# Editing a helical minibinder against a Bosea MazG-like protein

The starting design is an 86-residue minibinder with two helices, and it has no well-defined seat on its target, a MazG-like family protein from Bosea. All structures and outcomes here come from computed models of the complex, not from measurement.

Target sequence: MSLNLLELRAANKARDAEWVTGGAKLSLAFRGNELAGEIGEACNVIKKLERESLGLVGSRATVEDLAEELADGVICIDLIAMDLGIDLGPTIVGKFNGTSLKRGLKTMLAPSQAVADVLAERGRQVDVEGWTADHDDTHDKGEMAAAALNYAAAAVITTCLNGERYKAGPPLDSMGWAIGWRWARHWWKPGTARRMLVKAAALLIAEIERLDRAATRKAVQP

Starting binder: GPLTEEEEEAVEAQREELEEEAEYYANKVYEYDKQLEALEAKPDMTPEDEEEYNRIERKFWRYNQLYHAVLFRMVQHEAMVDRARR

Here is the predicted structure of the unmutated complex.
């Protein structure tokens, strides 16, 4: 059984409200001091485990004792993040993957920053542009795949053609649309190669989801 | 290996030709886009205005296809040059 960070956050919110009655709000310094205390207790247990392994005289502790102190530390870390509105999941992924990249290591947490950016763009399309499942279902002529193709093609052009090889980069600031663009011209918004690839990937996700919904409807209907 | 001076001159001449062609198509796309914008801004489009819009829109998309085609010819040219320099 695994506990995820969203479940911990929800429980921390609920329990903190029960614990701190009367509307008092614990300061960031108070929570930081609590975290230091829990880490200090963990370090004391680690010392006792080392003492035992060396055969020194003194009180003992167990790995189970350490597990409890580490759990308290994690709970305290989340309480601090809660008070500041920090979303620890994406923060941990970004930091972990950033360290791996800087050090040339291959281990990554999923999702990568690229995947996170694609999901954020997909969310923006829905929340800001109104591109819901019902909206996307009207695009049954391949419009979203065609839009993705156009952005990916522009990213290739931007990457392969630069000012060192051509007098000025390719003229992408005009309204250039590849074969198959079927939307109003104002929807074409080029940018950096990376940004356009993020848009293309989000559009491909939308089209895959549309195809999946259509297949589900056919499987249910006689 | 390295290209000769004649080969380098041919590479640059081809780049210039592709740039000129791309600029021509980009200007046509821009010109037709401005004409479509002017028609879209009209408060009361007549049936004649709608027919003109469709005529210009077909030209817009035709030049847009030519524009993208020449940009990919530029990409292909660079790939061939890179391979020749091996």
């Amino acid at each position: 059984m695994s506990l995820n960070l969203l479940e911990l956050r929800a429980a921390n919110k609920a329990r903190d409200a029960e614990w701190v009655t009367g509307g008092a709000k614990l300061s960031l310094a108070f929570r930081g001091n609590e975290l230091a205390g829990e880490i200090g207790e963990a370090c004391n247990v680690i010392k006792k485990l080392e003492r035992e392994s060396l055969g020194l005289v003194g009180s003992r502790a167990t790995v189970e004792d350490l597990a409890e102190e580490l759990a308290d530390g994690v709970i305290c870390i989340d309480l601090i993040a809660m008070d500041l509105g920090i979303d620890l999941g994406p923060t941990i992924v970004g930091k972990f993957n950033g360290t791996s990249l800087k050090r040339g290591l291959k281990t990554m947490l999923a999702p990568s920053q690229a995947v996170a950016d694609v999901l954020a763009e997909r969310g923006r399309q829905v929340d800001v542009e109104g591109w819901t499942a019902d909206h996307d279902d009207t695009h049954d002529k391949g419009e979203m795949a065609a839009a993705a193709l156009n952005y990916a093609a522009a990213a290739v052009i931007t990457t392969c053609l630069n000012g060192e090889r051509y007098k000025a980069g390719p003229p992408l600031d005009s309204m250039g649309w590849a074969i198959g663009w079927r939307w109003a011209r104002h929807w074409w918004k080029p940018g950096t190669a990376r940004r356009m690839l993020v848009k293309a990937a989000a559009l491909l996700i939308a089209e895959i989801e549309r195809l999946d919904r259509a297949a589900t409807r056919k499987a249910v209907q006689p | 290996g390295p290209l000769t001076e004649e080969e380098e001159e041919a590479v640059e001449a081809q780049r210039e030709e592709l740039e000129e062609e791309a600029e021509y198509y980009a200007n046509k796309v821009y010109e037709y886009d401005k004409q479509l914008e002017a028609l879209e801004a009209k408060p009361d489009m007549t049936p004649e205005d709608e027919e003109e819009y469709n005529r210009i829109e077909r030209k817009f998309w035709r030049y847009n296809q030519l524009y993208h085609a020449v940009l990919f010819r530029m990409v292909q040219h660079e790939a061939m040059v890179d391979r020749a320099r091996r």

Each mutant is made from the best design so far, the incumbent, and compared with it. Edited residues are always the binder's.

1. The first mutant has aspartate in place of Arg15 on helix 1, with glutamate in place of Met74 and aspartate in place of Val75 on helix 2. None of the old residues has an assignable contact. It underperforms the starting design in silico. Its placement is also uncertain, so contacts cannot explain the loss.

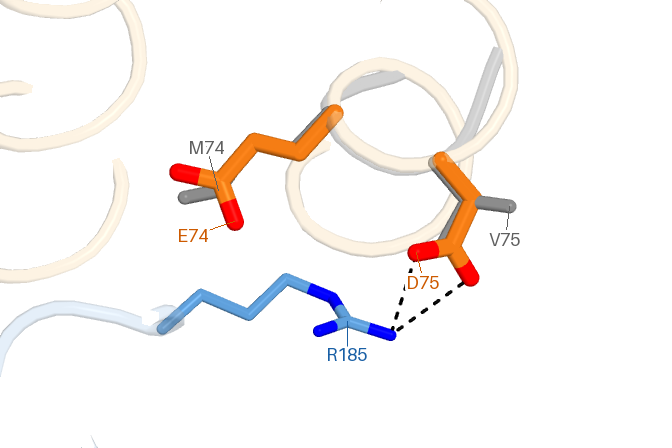
Aspartate for Val75 and glutamate for Met74 near target Arg185, with the old binder laid onto the new pose (old side chains gray, new ones orange, target residues blue). Only one of the repeated predictions is pictured each time, with dashes for its possible hydrogen bonds; some don't hold up in repeat predictions, and the text doesn't count them.

2. Phenylalanine goes in place of Tyr67, arginine in place of His68 and asparagine in place of Asp82, all on helix 2 and without known partners. This mutant underperforms in silico, and the model again offers no reliable interface to interpret.

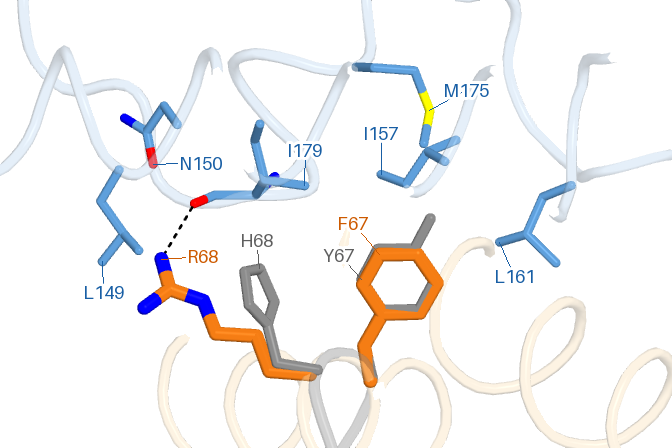
Arginine for His68 and phenylalanine for Tyr67 near target Ile157, Met175 and Ile179, with the old binder laid onto the new pose.

3. Next come glutamine in place of Leu36, tryptophan in place of Phe60 and asparagine in place of Asp82, whose contacts are likewise undefined. In silico the combination underperforms. It finds no settled position, and the starting design remains the incumbent.

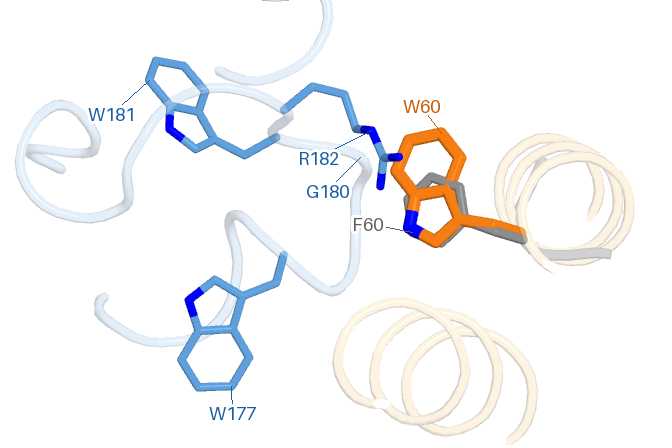
Tryptophan for Phe60 near target Trp177 and Trp181, with the old binder laid onto the new pose.

4. A single edit puts arginine in place of Trp61, a helix 2 residue with no established partner. The mutant outperforms the start in silico and becomes the incumbent. The binder now takes a defined position, with Arg61 lying against target Trp177 and hydrogen-bonding to the backbone of target Trp181. Arginine probably suits this loop because its long stem can rest on a ring while its tip donates hydrogen bonds.

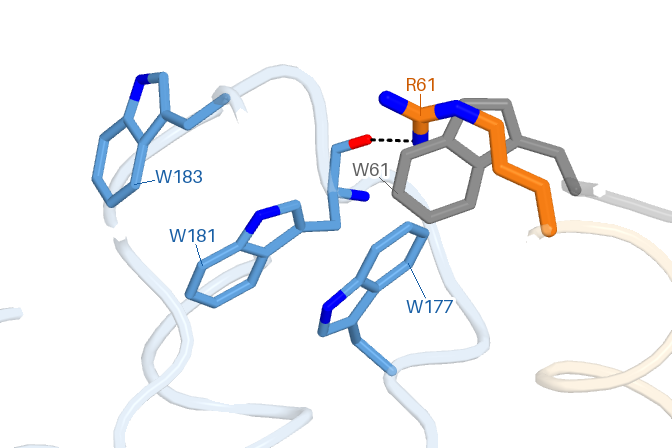
Arginine for Trp61, with target Trp177, Trp181 and Trp183.

5. Arginine goes in place of Glu17, which has no consistent contact, and leucine in place of Phe72, which rests on Ala153 and Ile157 of a target helix. The pair underperforms badly in silico, and the defined pose is lost. Leucine may cover that hydrophobic surface less well than a ring does, although the charge reversal could also contribute.

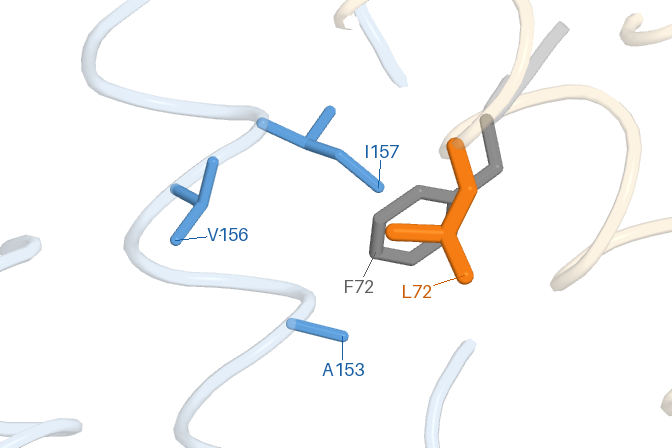
Leucine for Phe72, with target Ala153, Val156 and Ile157.

6. This mutant carries lysine in place of Tyr30, which grazes target Ser174, and phenylalanine in place of His68, which sits against target Ala178. It outperforms the incumbent in silico, and both edits are kept. Lys30 has no steady partner, whereas Phe68 reaches target Ala153, Met175, Ala178 and Ile179. A nonpolar ring in this greasy recess is the likelier source of the gain, though neither edit is tested alone.

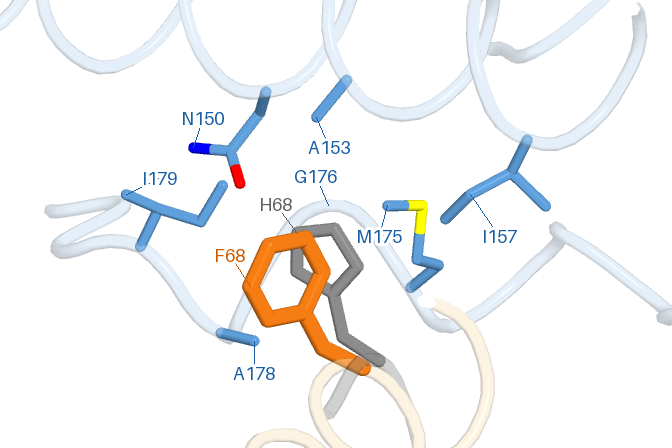
Phenylalanine for His68, with target Ala153, Met175, Ala178 and Ile179.

7. Here lysine stands in place of Asn64, isoleucine in place of Glu78 and glutamate in place of Asp82. Asn64 lies against target Met175 and Trp177, Glu78 touches and hydrogen-bonds to target Tyr166, and Asp82 has no regular contact. In silico the mutant underperforms by a wide margin. It no longer docks reliably, perhaps because lysine crowds the loop or because the bond to Tyr166 is gone.

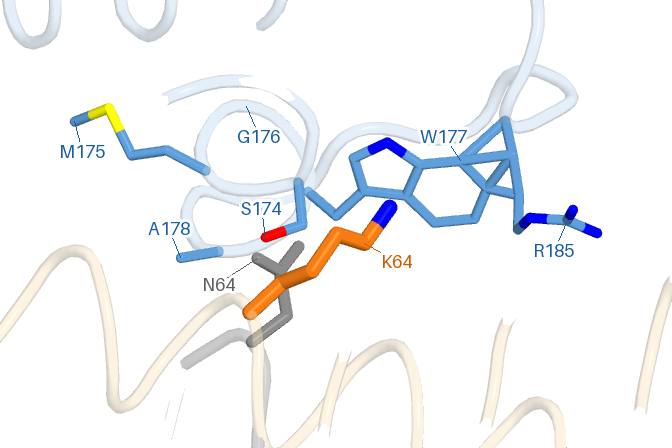
Lysine for Asn64 near target Met175, Gly176 and Trp177, with the mutant laid onto the earlier pose.

8. Tyrosine goes in place of Phe60, whose ring contacts target Trp177 and Arg185. The result is about level with the incumbent in silico, and the edit is not retained. Tyr60 keeps both partners, suggesting that the ring matters more than the hydroxyl. A new hydrogen bond from binder Tyr53 to target Arg185 brings no evident advantage.

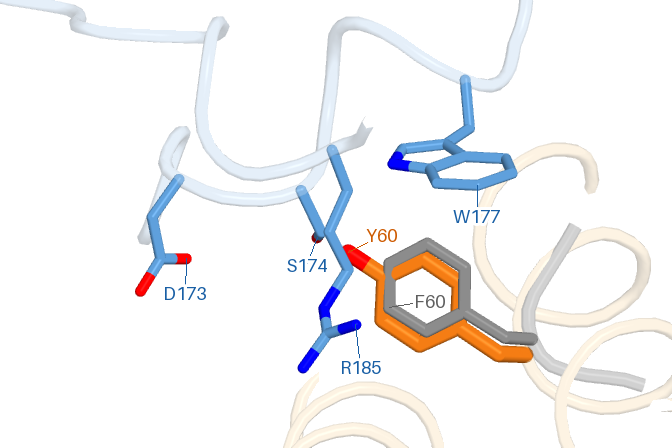
Tyrosine for Phe60, with target Ser174, Trp177 and Arg185.

9. The edits are lysine in place of Arg15, arginine in place of Glu19 and serine in place of Asn64. On the target, Arg15 is close to the similarly charged Arg165, Glu19 touches Tyr166, and Asn64 meets Met175 and Trp177. The mutant underperforms heavily in silico and loses its seat. Extra positive charge near target Arg165 is one plausible cause, but serine's effect cannot be separated out.

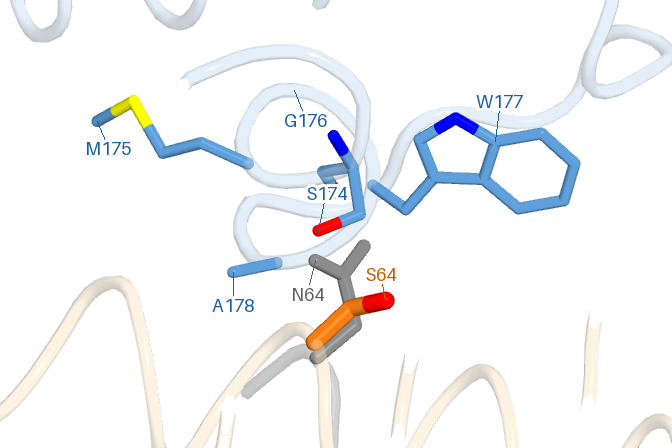
Serine for Asn64 near target Met175, Gly176 and Trp177, with the mutant laid onto the earlier pose.

10. Tyrosine in place of Phe60 now comes with glycine in place of Asn64 and tryptophan in place of Ala79. Phe60 contacts target Trp177 and Arg185, Asn64 contacts target Met175 and Trp177, and Ala79 has no lasting partner. Together they outperform the incumbent in silico and are carried forward. Tyr60 lies against target Gly176 and Arg185, Gly64 just brushes Gly176, and Trp79 covers target Val156 and Cys160. Binder Lys30 also reaches target Ser174. Tryptophan probably extends the hydrophobic interface while glycine leaves room for the loop. Tyrosine alone changed little, but the credit cannot be divided further.

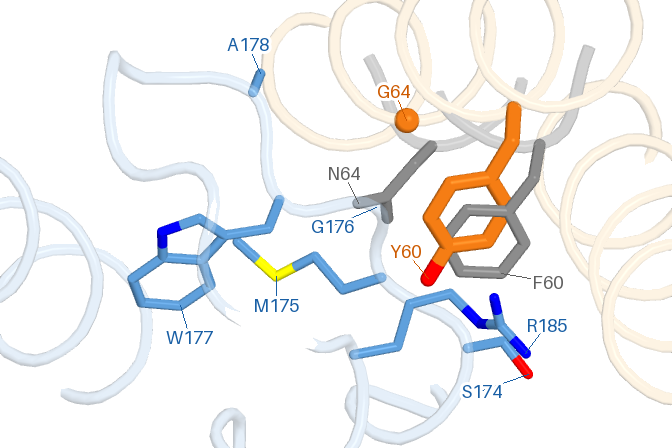
Tyrosine for Phe60 and glycine for Asn64, with target Gly176, Trp177 and Arg185.

11. Leucine goes in place of Gly64, which lightly touches target Gly176. In silico this mutant underperforms severely, and its placement becomes uncertain. The target loop probably runs too close to helix 2 here to admit a bulky side chain.

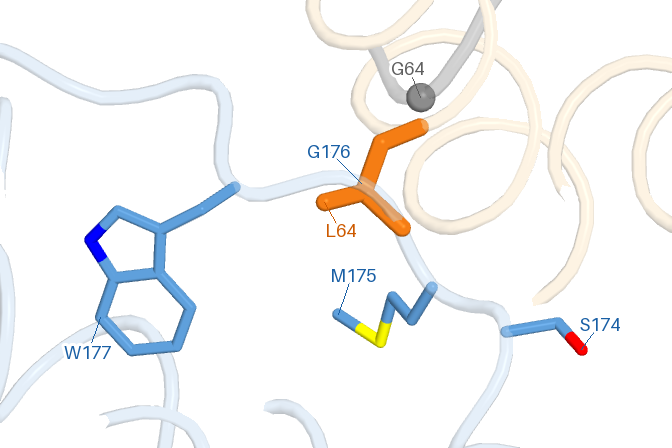
Leucine for Gly64 near target Met175, Gly176 and Trp177, with the mutant laid onto the earlier pose.

12. Helix 2 receives glycine in place of Tyr53, glutamine in place of Glu57 and proline in place of Glu78. Tyr53 skims target Arg185, Glu57 forms a salt bridge with target Arg182, and Glu78 grazes target Leu161 and Tyr166. The set underperforms by a large margin in silico, leaving no dependable pose. Glutamine cannot keep the salt bridge, and glycine and proline both tend to destabilize helices, so any of the three could be responsible.

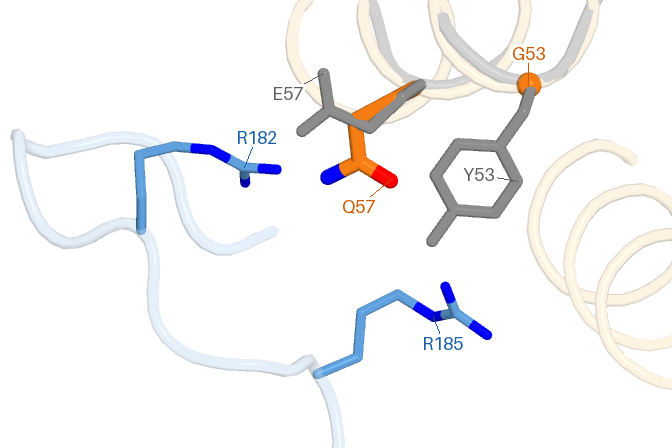
Glutamine for Glu57 and glycine for Tyr53 near target Arg182 and Arg185, with the mutant laid onto the earlier pose.

13. Helix 1 receives leucine in place of Ala26, asparagine in place of Asp33 and aspartate in place of Glu37. Ala26 has no stable contact, Asp33 makes a salt bridge with target Arg185, and Glu37 only just reaches that arginine. This mutant outperforms the incumbent in silico and replaces it. Leu26 rests on target Pro171, Asn33 hydrogen-bonds to Arg185, and Asp37 takes up the salt bridge. Elsewhere, binder Arg61 regains contact with target Trp177, while binder Gln65 leaves target Ala178. The gain may reflect the added hydrophobic contact, a better arrangement around Arg185, or both.

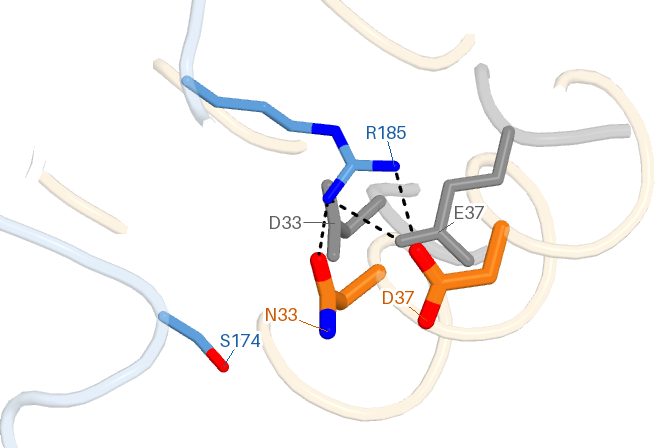
Asparagine for Asp33 and aspartate for Glu37, with target Ser174 and Arg185.

14. Tryptophan goes in place of Phe68, which nestles among target Ala153, Ile157 and the loop from Met175 to Ala178. The two designs roughly tie in silico, so phenylalanine stays. On the target, Trp68 adds Asn150, Ala154, Leu172 and Trp188 but gives up Met175 and Gly176, and binder Phe72 loses target Val156. The larger ring seems to trade one set of contacts for another.

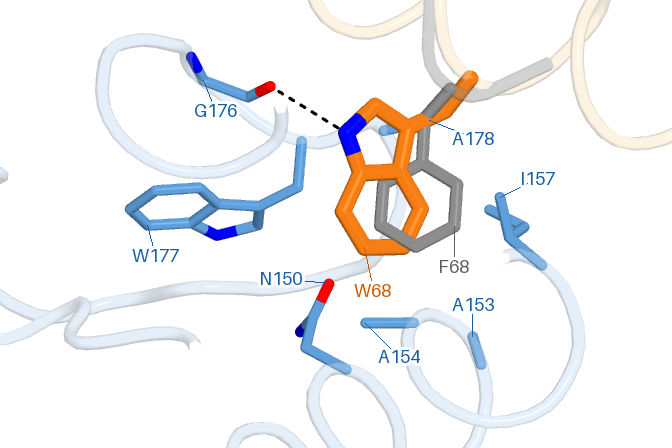
Tryptophan for Phe68, with target Asn150, Ala153, Ile157 and Trp177.

15. This mutant combines aspartate in place of Gln65, arginine in place of Tyr67 and tryptophan in place of Phe68. Gln65 brushes target Trp177 and Gly180, Tyr67 hydrogen-bonds to the backbone of target Pro171 and leans on target Met175, and Phe68 fills its recess. It underperforms in silico. Asp65 makes only glancing contact with target Ala178 and Ile179, as does Arg67 with target Pro170 and Pro171. Trp68 holds just target Ala153 and Ile157, and binder Phe72 again loses target Val156. Since Trp68 alone was tolerated, the other edits probably loosen the hold on the loop.

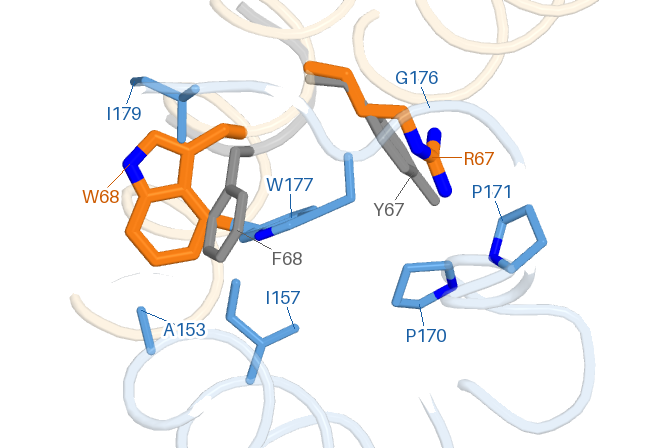
Tryptophan for Phe68 and arginine for Tyr67, with target Ala153, Ile157, Pro170 and Pro171.

16. Arginine goes in place of Glu40, a helix 1 residue that forms a salt bridge with target Arg185. In silico the mutant underperforms sharply. Arg40 now sits close to Arg185, and replacing attraction with repulsion is the likely cause. New contacts from binder Gln65 to target Ala178 and from binder Phe68 to target Ile179 do not compensate.

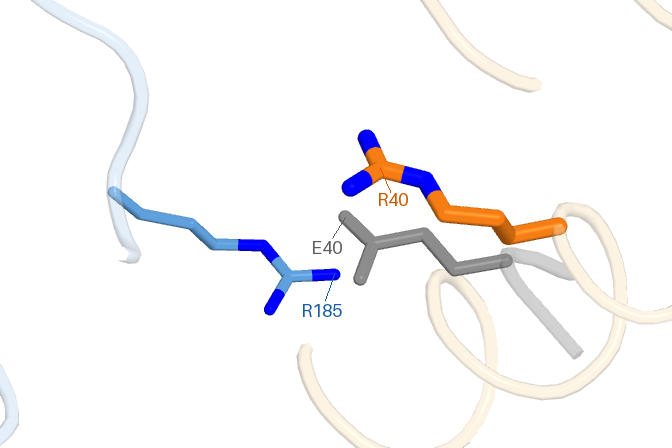
Arginine for Glu40, with target Arg185.

17. Valine stands in place of Arg61, which lies along target Trp177 and hydrogen-bonds to the backbone of target Trp181 and Trp183. The edit underperforms in silico. Val61 scarcely reaches Trp177 and its side chain cannot form those bonds, which suggests that this position needs both length and a polar tip.

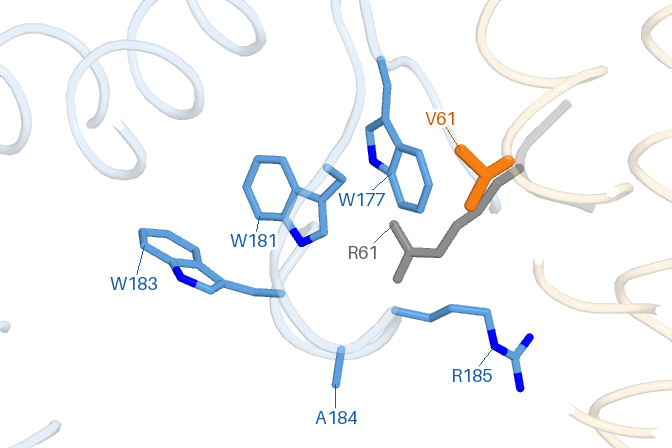
Valine for Arg61, with target Trp177, Trp181 and Trp183.

18. Aspartate goes in place of Leu36, which rests against target Arg185, and valine in place of Glu78, which grazes target Leu161. The pair underperforms the incumbent in silico. Yet Asp36 keeps the contact with Arg185 and adds a salt bridge, Val78 lightly touches target Cys160 and Leu161, and binder Tyr60 gains a hydrogen bond to target Trp177. These contacts do not explain the loss, though the lower helix propensity of both new residues might contribute.

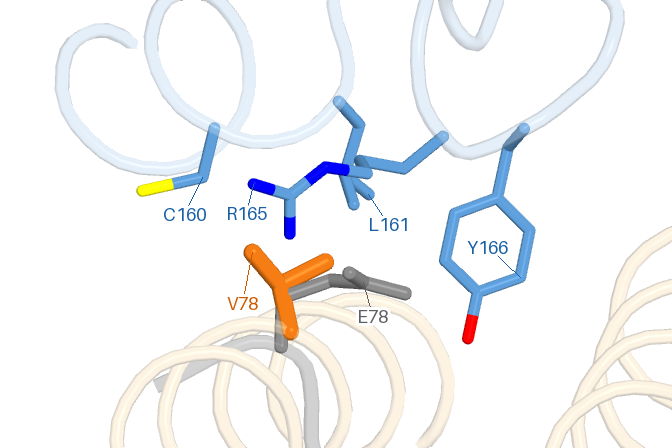
Valine for Glu78, with target Cys160, Leu161, Arg165 and Tyr166.

The best design overall is mutant 13, which far outperforms the start in silico, although its predicted interface is only moderately certain. It differs from the start by Leu26, Lys30, Asn33, Asp37, Tyr60, Arg61, Gly64, Phe68 and Trp79.

Final binder: GPLTEEEEEAVEAQREELEEEAEYYLNKVKEYNKQLDALEAKPDMTPEDEEEYNRIERKYRRYGQLYFAVLFRMVQHEWMVDRARR

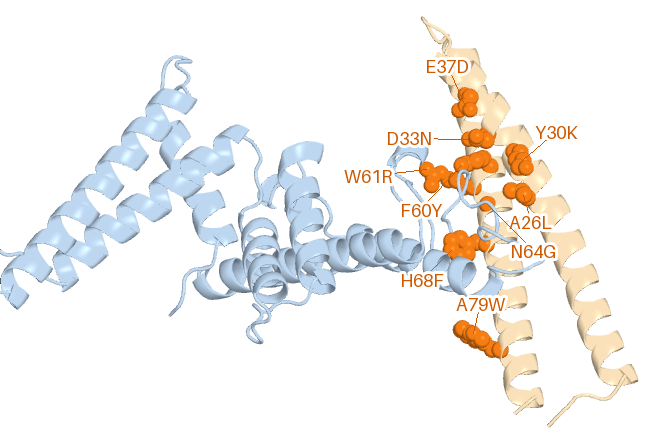
The whole final complex, with the target pale blue, the binder pale orange and side chains that differ from the start as orange spheres.

Against this target, the predictions favor a hydrophobic face on helix 2. Binder Phe68, Leu71, Phe72, Met74, Val75 and Trp79 cover the target helix from Ala153 to Leu161, with phenylalanine or tryptophan serving about equally at 68. Along the adjoining target loop, they favor an aromatic ring at binder position 60, arginine at 61 to reach the backbone, glycine at 64 and tyrosine at 67, with Leu26 meeting target Pro171.

On helix 1, the models favor acidic and polar partners for the target's arginines. Binder Asn33, Asp37 and Glu40 surround target Arg185, with Leu36 alongside, while binder Glu12 and Glu19 pair with target Arg165. Single edits give the clearest evidence of what to avoid for predicted binding: positive charge at 40, a short nonpolar residue at 61 and bulk at 64. Combined edits argue more tentatively against removing the rings at 67 and 72, reversing the charge at 19, or putting proline into helix 2.